Engineer: The target is an acyl-CoA thioesterase from Campylobacterota: MKIYKYQFKVQSGDIDFNGHVNNVTYLEWMIDAATKHSASVGYGYEKCLELGGTWVAKSHAIEYKKPAFENDKLQMKTWIKDIGKLMSTRRYELTRPSDGALICEGKTEWVFVDSKKMRPMKIPQEIIEGFENY

The starting nanobody is: QVQLQESGGGLVQAGGSLRLSCAASGSISRIRIMGWYRQAPGKQRELLASITRSGVAEYADSVKDRFTISRDNAKNTVYLQINSLKPEDTAVYYCNSLDYGLFGAEESYWGQGTQVTVSS

The predicted pose of the binder on its target:
């Protein structure tokens, strides 16, 4: 339930032909946020592999509210909404602190899978506790 | 595929500094996060720092006051400035990338490592 957050600046490489942030870039930022949050609680990619599993995205949903532009400073917030036996629902909010704008909202359904068989497996309890205690 | 090549390691006296570099080549357009790890003899590999394409850096508490990660996206290169080195910083330093994989999975690539040895 604890919110993981950080700020970053929109780079020139994030801008599409139209002069605003490319829609695919928002997905990249969401996935980066999930990666950083997981690592921050001690259960990043490598640790999950040591436990026999890896996270795979089942679905992403993104709602684009307002455009972002080069050099905008943005704040990412992400948190786990629900965590079950095999899956977690992650939420994201991207805002621009300078004017308080809500830039986009996102959601990912993550499935924990056996890294060798690539079939769903039970999320190790220590991972669940890692996110709950942070 | 992504190939990672580290450089900049070597022998240095305590209190000294080194700048490690890691150049990426191959299928580099998919690289999301680059990072630095180290592994001392008999120890587990330790994450030191990571940096996203957007320049968001994270550091292990043990090194955050002495190490600085940076990234040049135009050169597909990540750097680690390691200052105020101590003998306990002696290790092989590895570059890592975490890329977009197929079907929503991530892919991880590793360099061969560069030795840093700190003499007292």
């Amino acid at each position: 339930m604890k919110i993981y957050k950080y700020q970053f600046k929109v780079q020139s490489g994030d801008i599409d032909f139209n002069g605003h942030v490319n829609n695919v870039t928002y997905l990249e930022w969401m996935i980066d946020a999930a990666t950083k949050h997981s690592a921050s609680v001690g259960y990043g990619y490598e640790k999950c592999l040591e436990l026999g599993g890896t996270w795979v995205a089942k679905s992403h949903a993104i709602e684009y509210k307002k455009p972002a532009f080069e050099n905008d400073k943005l704040q990412m917030k992400t948190w786990i909404k629900d965590i079950g036996k095999l899956m977690s629902t992650r939420r994201y909010e991207l805002t621009r602190p300078s004017d308080g704008a809500l830039i986009c909202e996102g959601k990912t359904e993550w499935v924990f899978v056996d890294s060798k068989k690539m079939r769903p497996m039970k999320i190790p309890q220590e991972i669940i506790e890692g996110f709950e205690n942070y | 595929q992504v190939q990672l090549q580290e450089s900049g390691g070597g022998l240095v006296q305590a209190g000294g500094s080194l700048r490690l570099s890691c150049a990426a080549s191959g299928s580099i357009s998919r690289i999301r996060i680059m990072g630095w790890y180290r592994q001392a003899p008999g120890k587990q590999r330790e994450l030191l720092a990571s940096i996203t394409r957007s320049g968001v850096a994270e550091y292990a508490d043990s090194v955050k006051d002495r190490f600085t990660i940076s990234r040049d996206n135009a050169k597909n290169t990540v750097y680690l400035q390691i200052n105020s080195l101590k003998p306990e910083d002696t290790a092989v330093y590895y570059c890592n990338s975490l890329d977009y994989g197929l079907f929503g999975a991530e892919e991880s690539y590793w360099g061969q490592g560069t030795q840093v040895t700190v003499s007292s």

Numbering is sequential along each chain. Where is the site?

Analyst: It centres on a target helix running from Glu28 to Lys36. Binder CDR1 meets that helix, CDR2 extends toward target Tyr6 and Phe8, and CDR3 reaches target Tyr45, Glu46 and Ala57. All structures and binding outcomes here are computed, not measured.

Engineer: The first step swaps R32L/Y100V/G104M in the binder. Arg32 salt-bridges target Asp32, Tyr100 rests on target Glu28 and Ile31, and Gly104 makes a backbone hydrogen bond with target Ala57.

Analyst: It scores far below the start, with no reliable placement. Losing the charge pair may matter, but the swaps can't be separated.

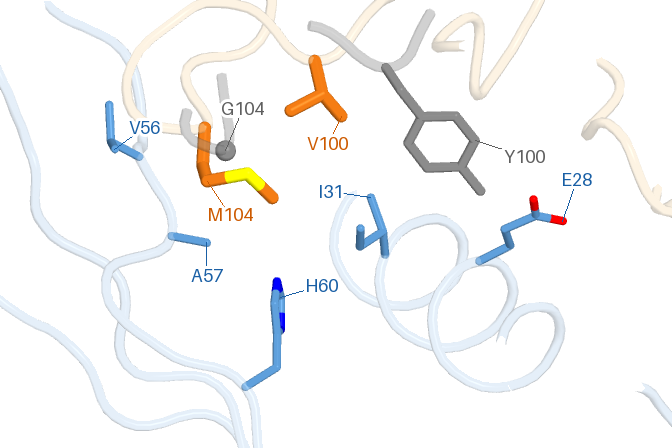
Binder G104M and Y100V near target Glu28, Ile31 and Ala57, with old side chains gray, new ones orange and target residues blue. Dashes in these pictures mark polar contacts in a single prediction; the text follows the consensus of the predictions, so the two can differ.

Engineer: And R32I/A105V? Arg32 also hydrogen-bonds to target Thr35, while Ala105 grazes target Val56.

Analyst: A large predicted loss, again without a dependable pose. Isoleucine, like leucine, cannot pair with a carboxylate, which may explain both results. The start remains the working design.

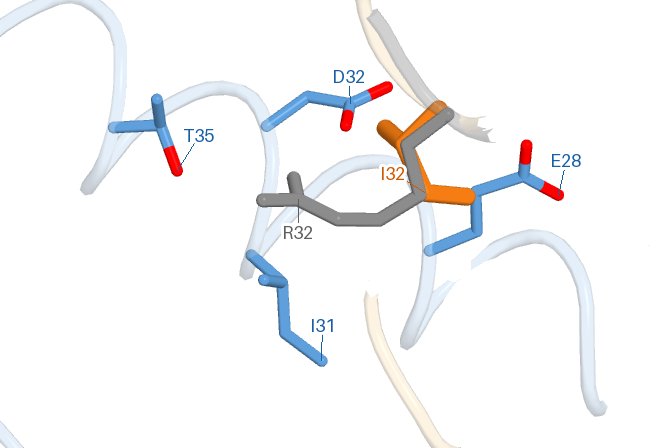
R32I, overlaid on the earlier pose, beside target Asp32 and Thr35.

Engineer: What about R53K/E106P? Arg53 salt-bridges target Glu28, and Glu106 touches target Thr35 and Tyr45.

Analyst: That comes out ahead in the prediction and becomes the working design. Lys53 only brushes target Gln11, and Pro106 keeps the Tyr45 contact. The contacts don't explain the gain, though proline may stiffen CDR3.

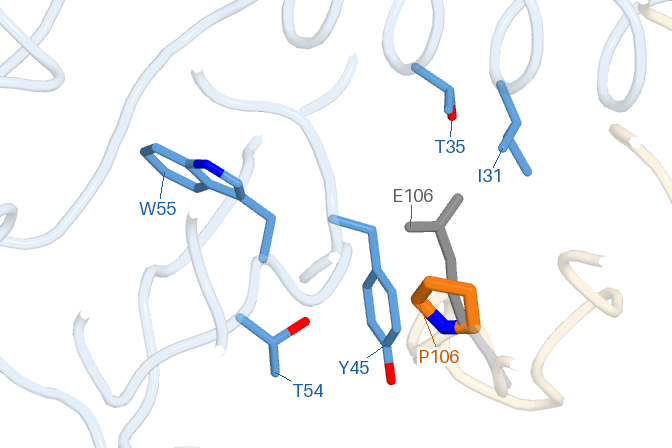
E106P near target Thr35 and Tyr45.

Engineer: Next is I33K/E58Y. Ile33 sits against target Thr35, and Glu58 contacts target Tyr4 and Lys36.

Analyst: It falls far behind in the prediction, leaving the pose uncertain. Adding a positive charge and removing a negative one may both be unwelcome near Lys36.

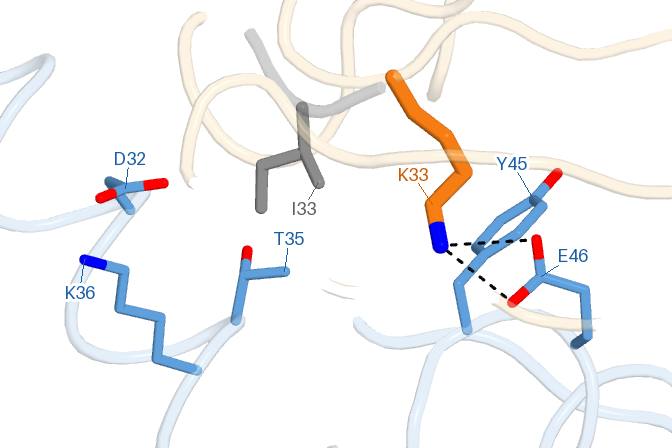
I33K near target Asp32, Thr35 and Lys36.

Engineer: How does S54L/P106G fare? Ser54 lies against target Phe8, and Pro106 against target Tyr45.

Analyst: It scores below the working design. Leu54 adds contacts with target Gln11 and Trp29, and Gly106 trades packing for a backbone hydrogen bond to Tyr45. Glycine may loosen the loop, or leucine may suit its partly polar surroundings poorly.

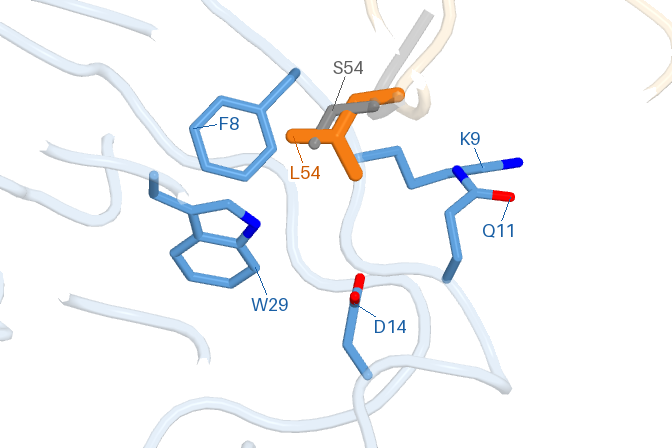
S54L beside target Phe8, Gln11 and Trp29.

Engineer: Consider R32W/S50Y/Y100R. Arg32 contacts target Glu28 and Asp32, Ser50 skims target Lys36, and Tyr100 leans on target Ile31.

Analyst: The predicted loss is large, and no clear pose emerges. The new rings may crowd the helix, and arginine at 100 apparently can't make up for the swaps.

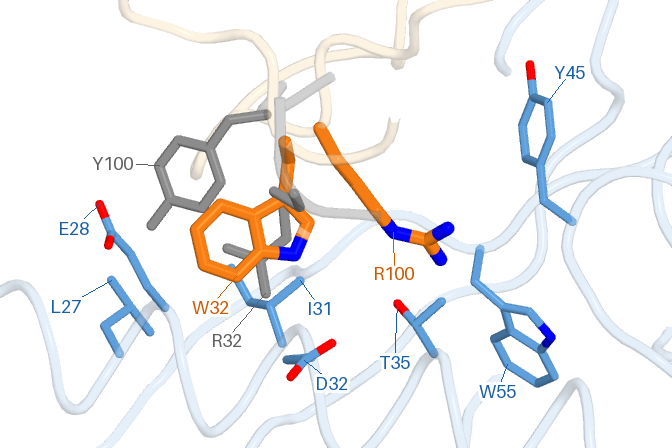
R32W and Y100R near target Glu28, Ile31 and Asp32.

Engineer: Then E58D/D99S? Glu58 hydrogen-bonds to target Tyr4 and lies along target Lys36, while Asp99 has no lasting contact.

Analyst: A predicted gain, so both carry forward. Asp58 gives up Tyr4 but salt-bridges Lys36, and Ser99 stays clear of the target. The shorter acid may place its charge better, although removing Asp99 could also help against an acidic helix.

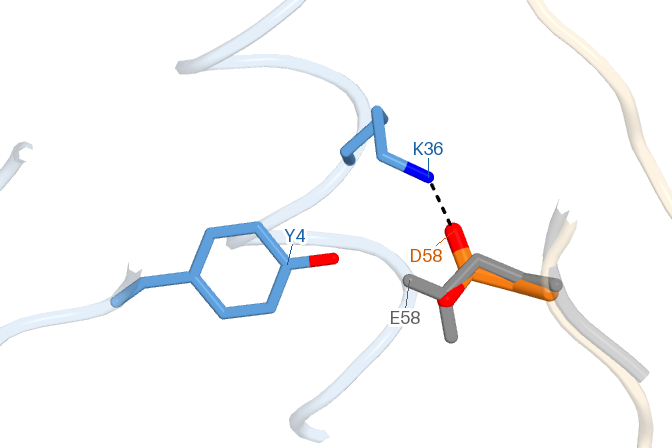
E58D with target Tyr4 and Lys36.

Engineer: What does I28T/K53Y do? Ile28 makes no consistent contact, and Lys53 just reaches target Gln11.

Analyst: It scores above the working design and replaces it. Tyr53 settles against Gln11, and binder Tyr100 gains a hydrogen bond to target Asp32. With Thr28 still out of contact, the ring's broad face is the likelier contributor.

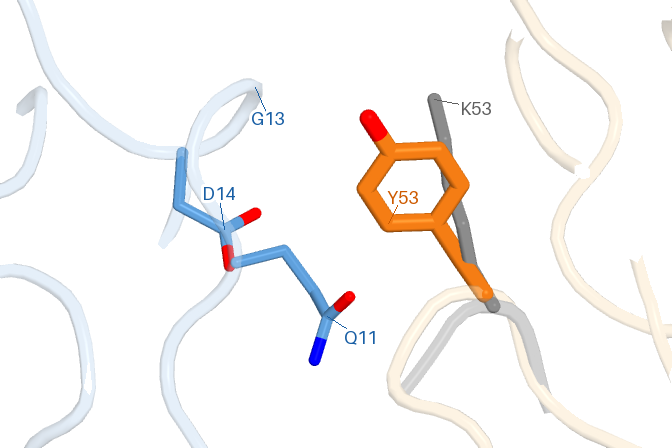
K53Y near target Gln11, Gly13 and Asp14.

Engineer: Now T52I/Y53R. Thr52 rests on target Lys36, and Tyr53 on target Gln11.

Analyst: This one comes out behind in the prediction. Ile52 adds target Tyr6 and Asp32, but Arg53 finds no stable partner. Losing the ring's packing may be the cost, or putting a nonpolar group against Asp32.

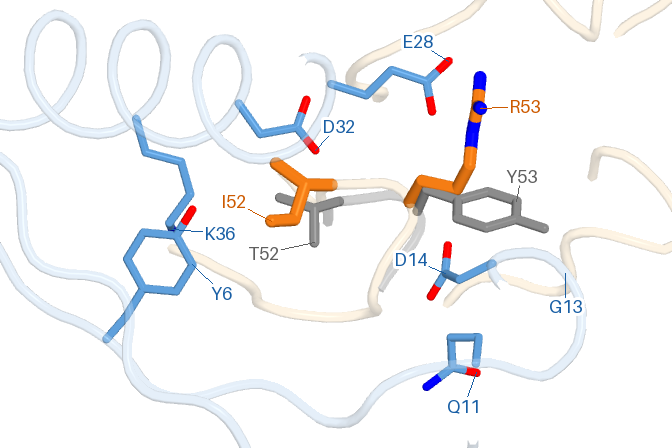
T52I and Y53R near target Tyr6, Gln11, Asp32 and Lys36.

Engineer: And S54A/A105P? Ser54 touches target Phe8, and Ala105 lightly meets target Trp55, Val56 and Met118.

Analyst: It scores about level, so neither swap is kept. Ala54 still touches Phe8, and Pro105 sits closer against Val56 and Met118. The serine hydroxyl seems to contribute little.

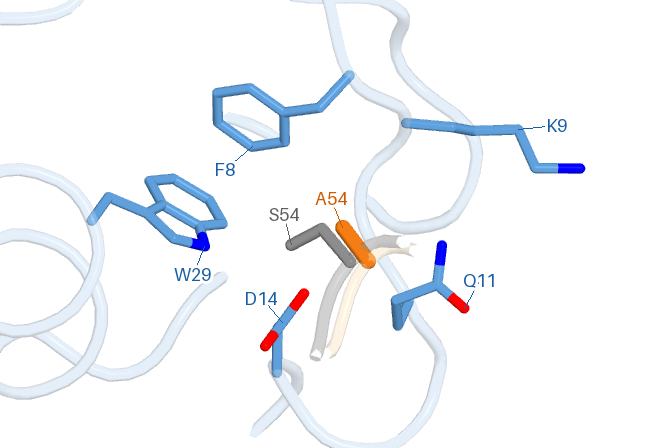
S54A beside target Phe8 and Trp29.

Engineer: Take S54N/Y100F/G104D. Ser54 is still on target Phe8, Tyr100 hydrogen-bonds to target Ile31, Asp32 and Thr35, and Gly104 grazes target Trp110.

Analyst: The prediction puts it ahead, making it the working design. Asn54 hydrogen-bonds to target Asp14, Trp29 and the Lys9 backbone. Asp104 hydrogen-bonds to target His60 and nestles against Ile31, Ala57 and Trp110. Phe100 keeps only packing, on Ile31 and Thr35, and binder Pro106 loses a backbone bond to target Tyr45. The new polar contacts plausibly outweigh those lost, though no swap is isolated.

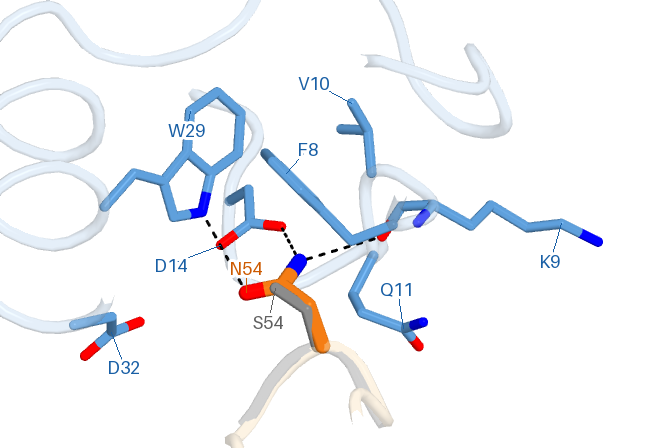
S54N among target Phe8, Lys9, Gln11, Asp14 and Trp29.

Engineer: What of D58E/F103I? Asp58 pairs with target Lys36, and Phe103 bonds backbone to backbone with target Ala57.

Analyst: It scores far below the working design. Glu58 keeps the salt bridge and regains target Tyr4, but Ile103 loses the backbone bond, and binder Asp104 lets go of target Ile31, Ala57 and His60. That suggests the branched isoleucine displaces CDR3.

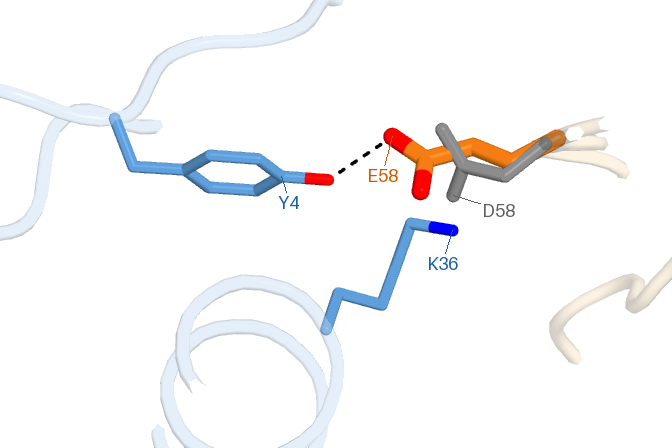
D58E with target Tyr4 and Lys36.

Engineer: How about I33T/L98N/A105I? Ile33 meets target Thr35, Leu98 meets target Tyr45, and Ala105 skims target Trp55, Val56 and Met118.

Analyst: A large predicted loss, with no trustworthy pose. Polar side chains probably weaken the nonpolar packing, and Ile105 may be too bulky.

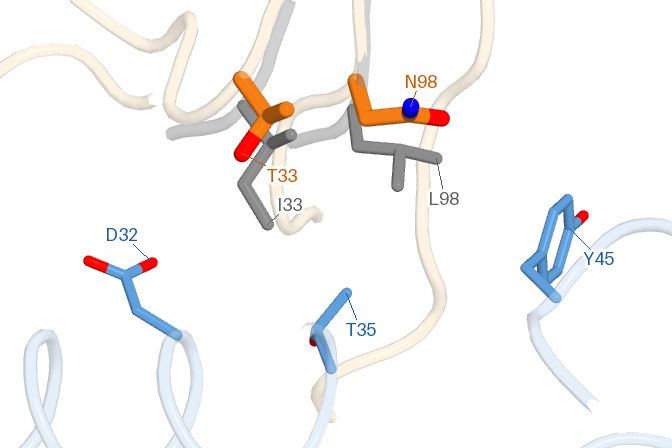
L98N and I33T near target Thr35 and Tyr45.

Engineer: And I33T/T52R/Y53T? Ile33 touches target Thr35, Thr52 target Lys36, and Tyr53 target Gln11 and Gly13.

Analyst: It comes out far behind in the prediction and can't be placed reliably. Arg52 might repel Lys36, and both threonines offer less packing surface.

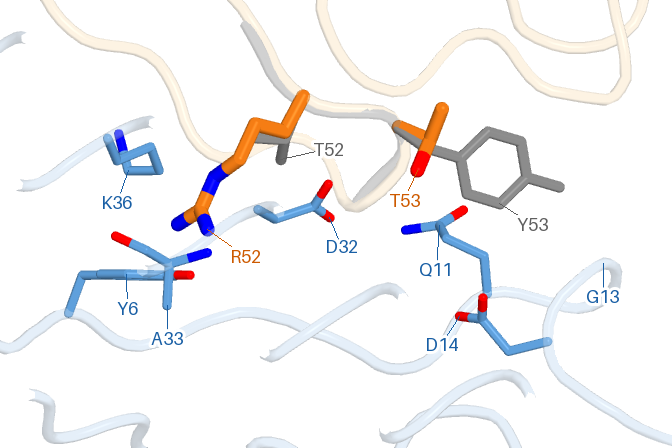
T52R and Y53T, overlaid on the earlier pose, near target Gln11, Gly13 and Lys36.

Engineer: What happens with N54I/F103L/S108L? Asn54 bonds to target Lys9, Asp14 and Trp29, Phe103 to target Ala57, and Ser108 to target Glu46.

Analyst: It scores far below, with the pose unresolved. Ile54 and Leu108 cannot make side-chain hydrogen bonds, a likely cost, and losing the ring at 103 may add to it.

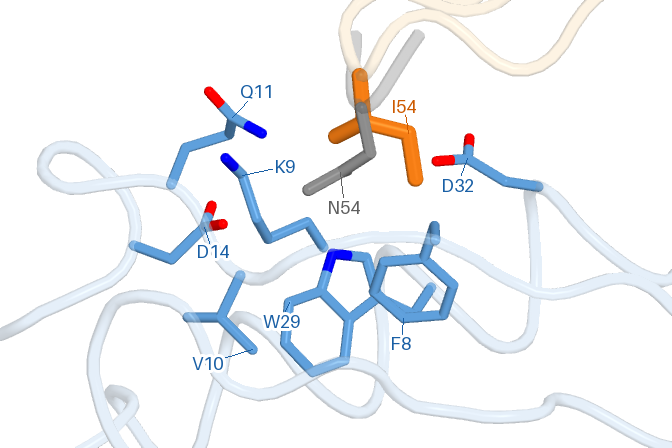
N54I near target Lys9, Asp14 and Trp29.

Engineer: Which design is best overall?

Analyst: The one carrying I28T/R53Y/S54N/E58D/D99S/Y100F/G104D/E106P. It scores far above the start, with a confidently predicted interface: QVQLQESGGGLVQAGGSLRLSCAASGSTSRIRIMGWYRQAPGKQRELLASITYNGVADYADSVKDRFTISRDNAKNTVYLQINSLKPEDTAVYYCNSLSFGLFDAPESYWGQGTQVTVSS

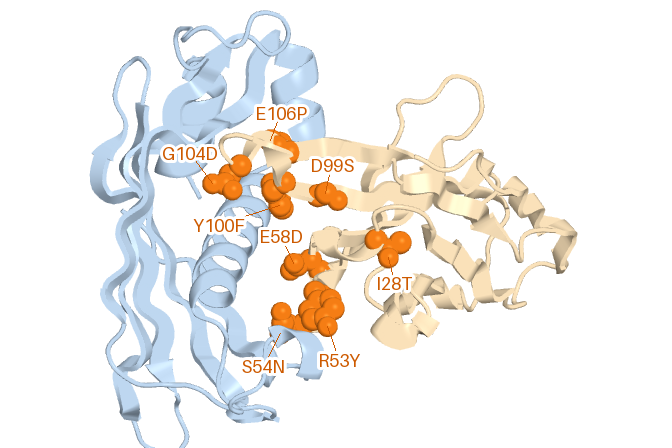
The whole final complex, target pale blue and binder pale orange, with side chains that differ from the start as orange spheres.

Engineer: So what does this target want from a binder?

Analyst: The predictions favor matched charges along the helix: binder Arg32 for target Glu28 and Asp32, and a short acid at binder 58 for target Lys36. In CDR2, they favor an aromatic ring at 53 against target Gln11, and asparagine at 54 to bond with target Lys9, Asp14 and Trp29.

Nonpolar packing comes from binder Ile33 and Phe100 on the helix, Val56 on target Tyr6 and Phe8, and Leu98 and Pro106 on target Tyr45. Binder Phe103 and Asp104 hold CDR3 at target Ala57 and His60, while Ser108 bonds to target Glu46.

They disfavor replacing binder Arg32 or Phe103, making 33 or 98 polar, putting large nonpolar groups at 54, and adding positive charge near target Lys36. Since every step combines swaps, each single-position preference remains an inference.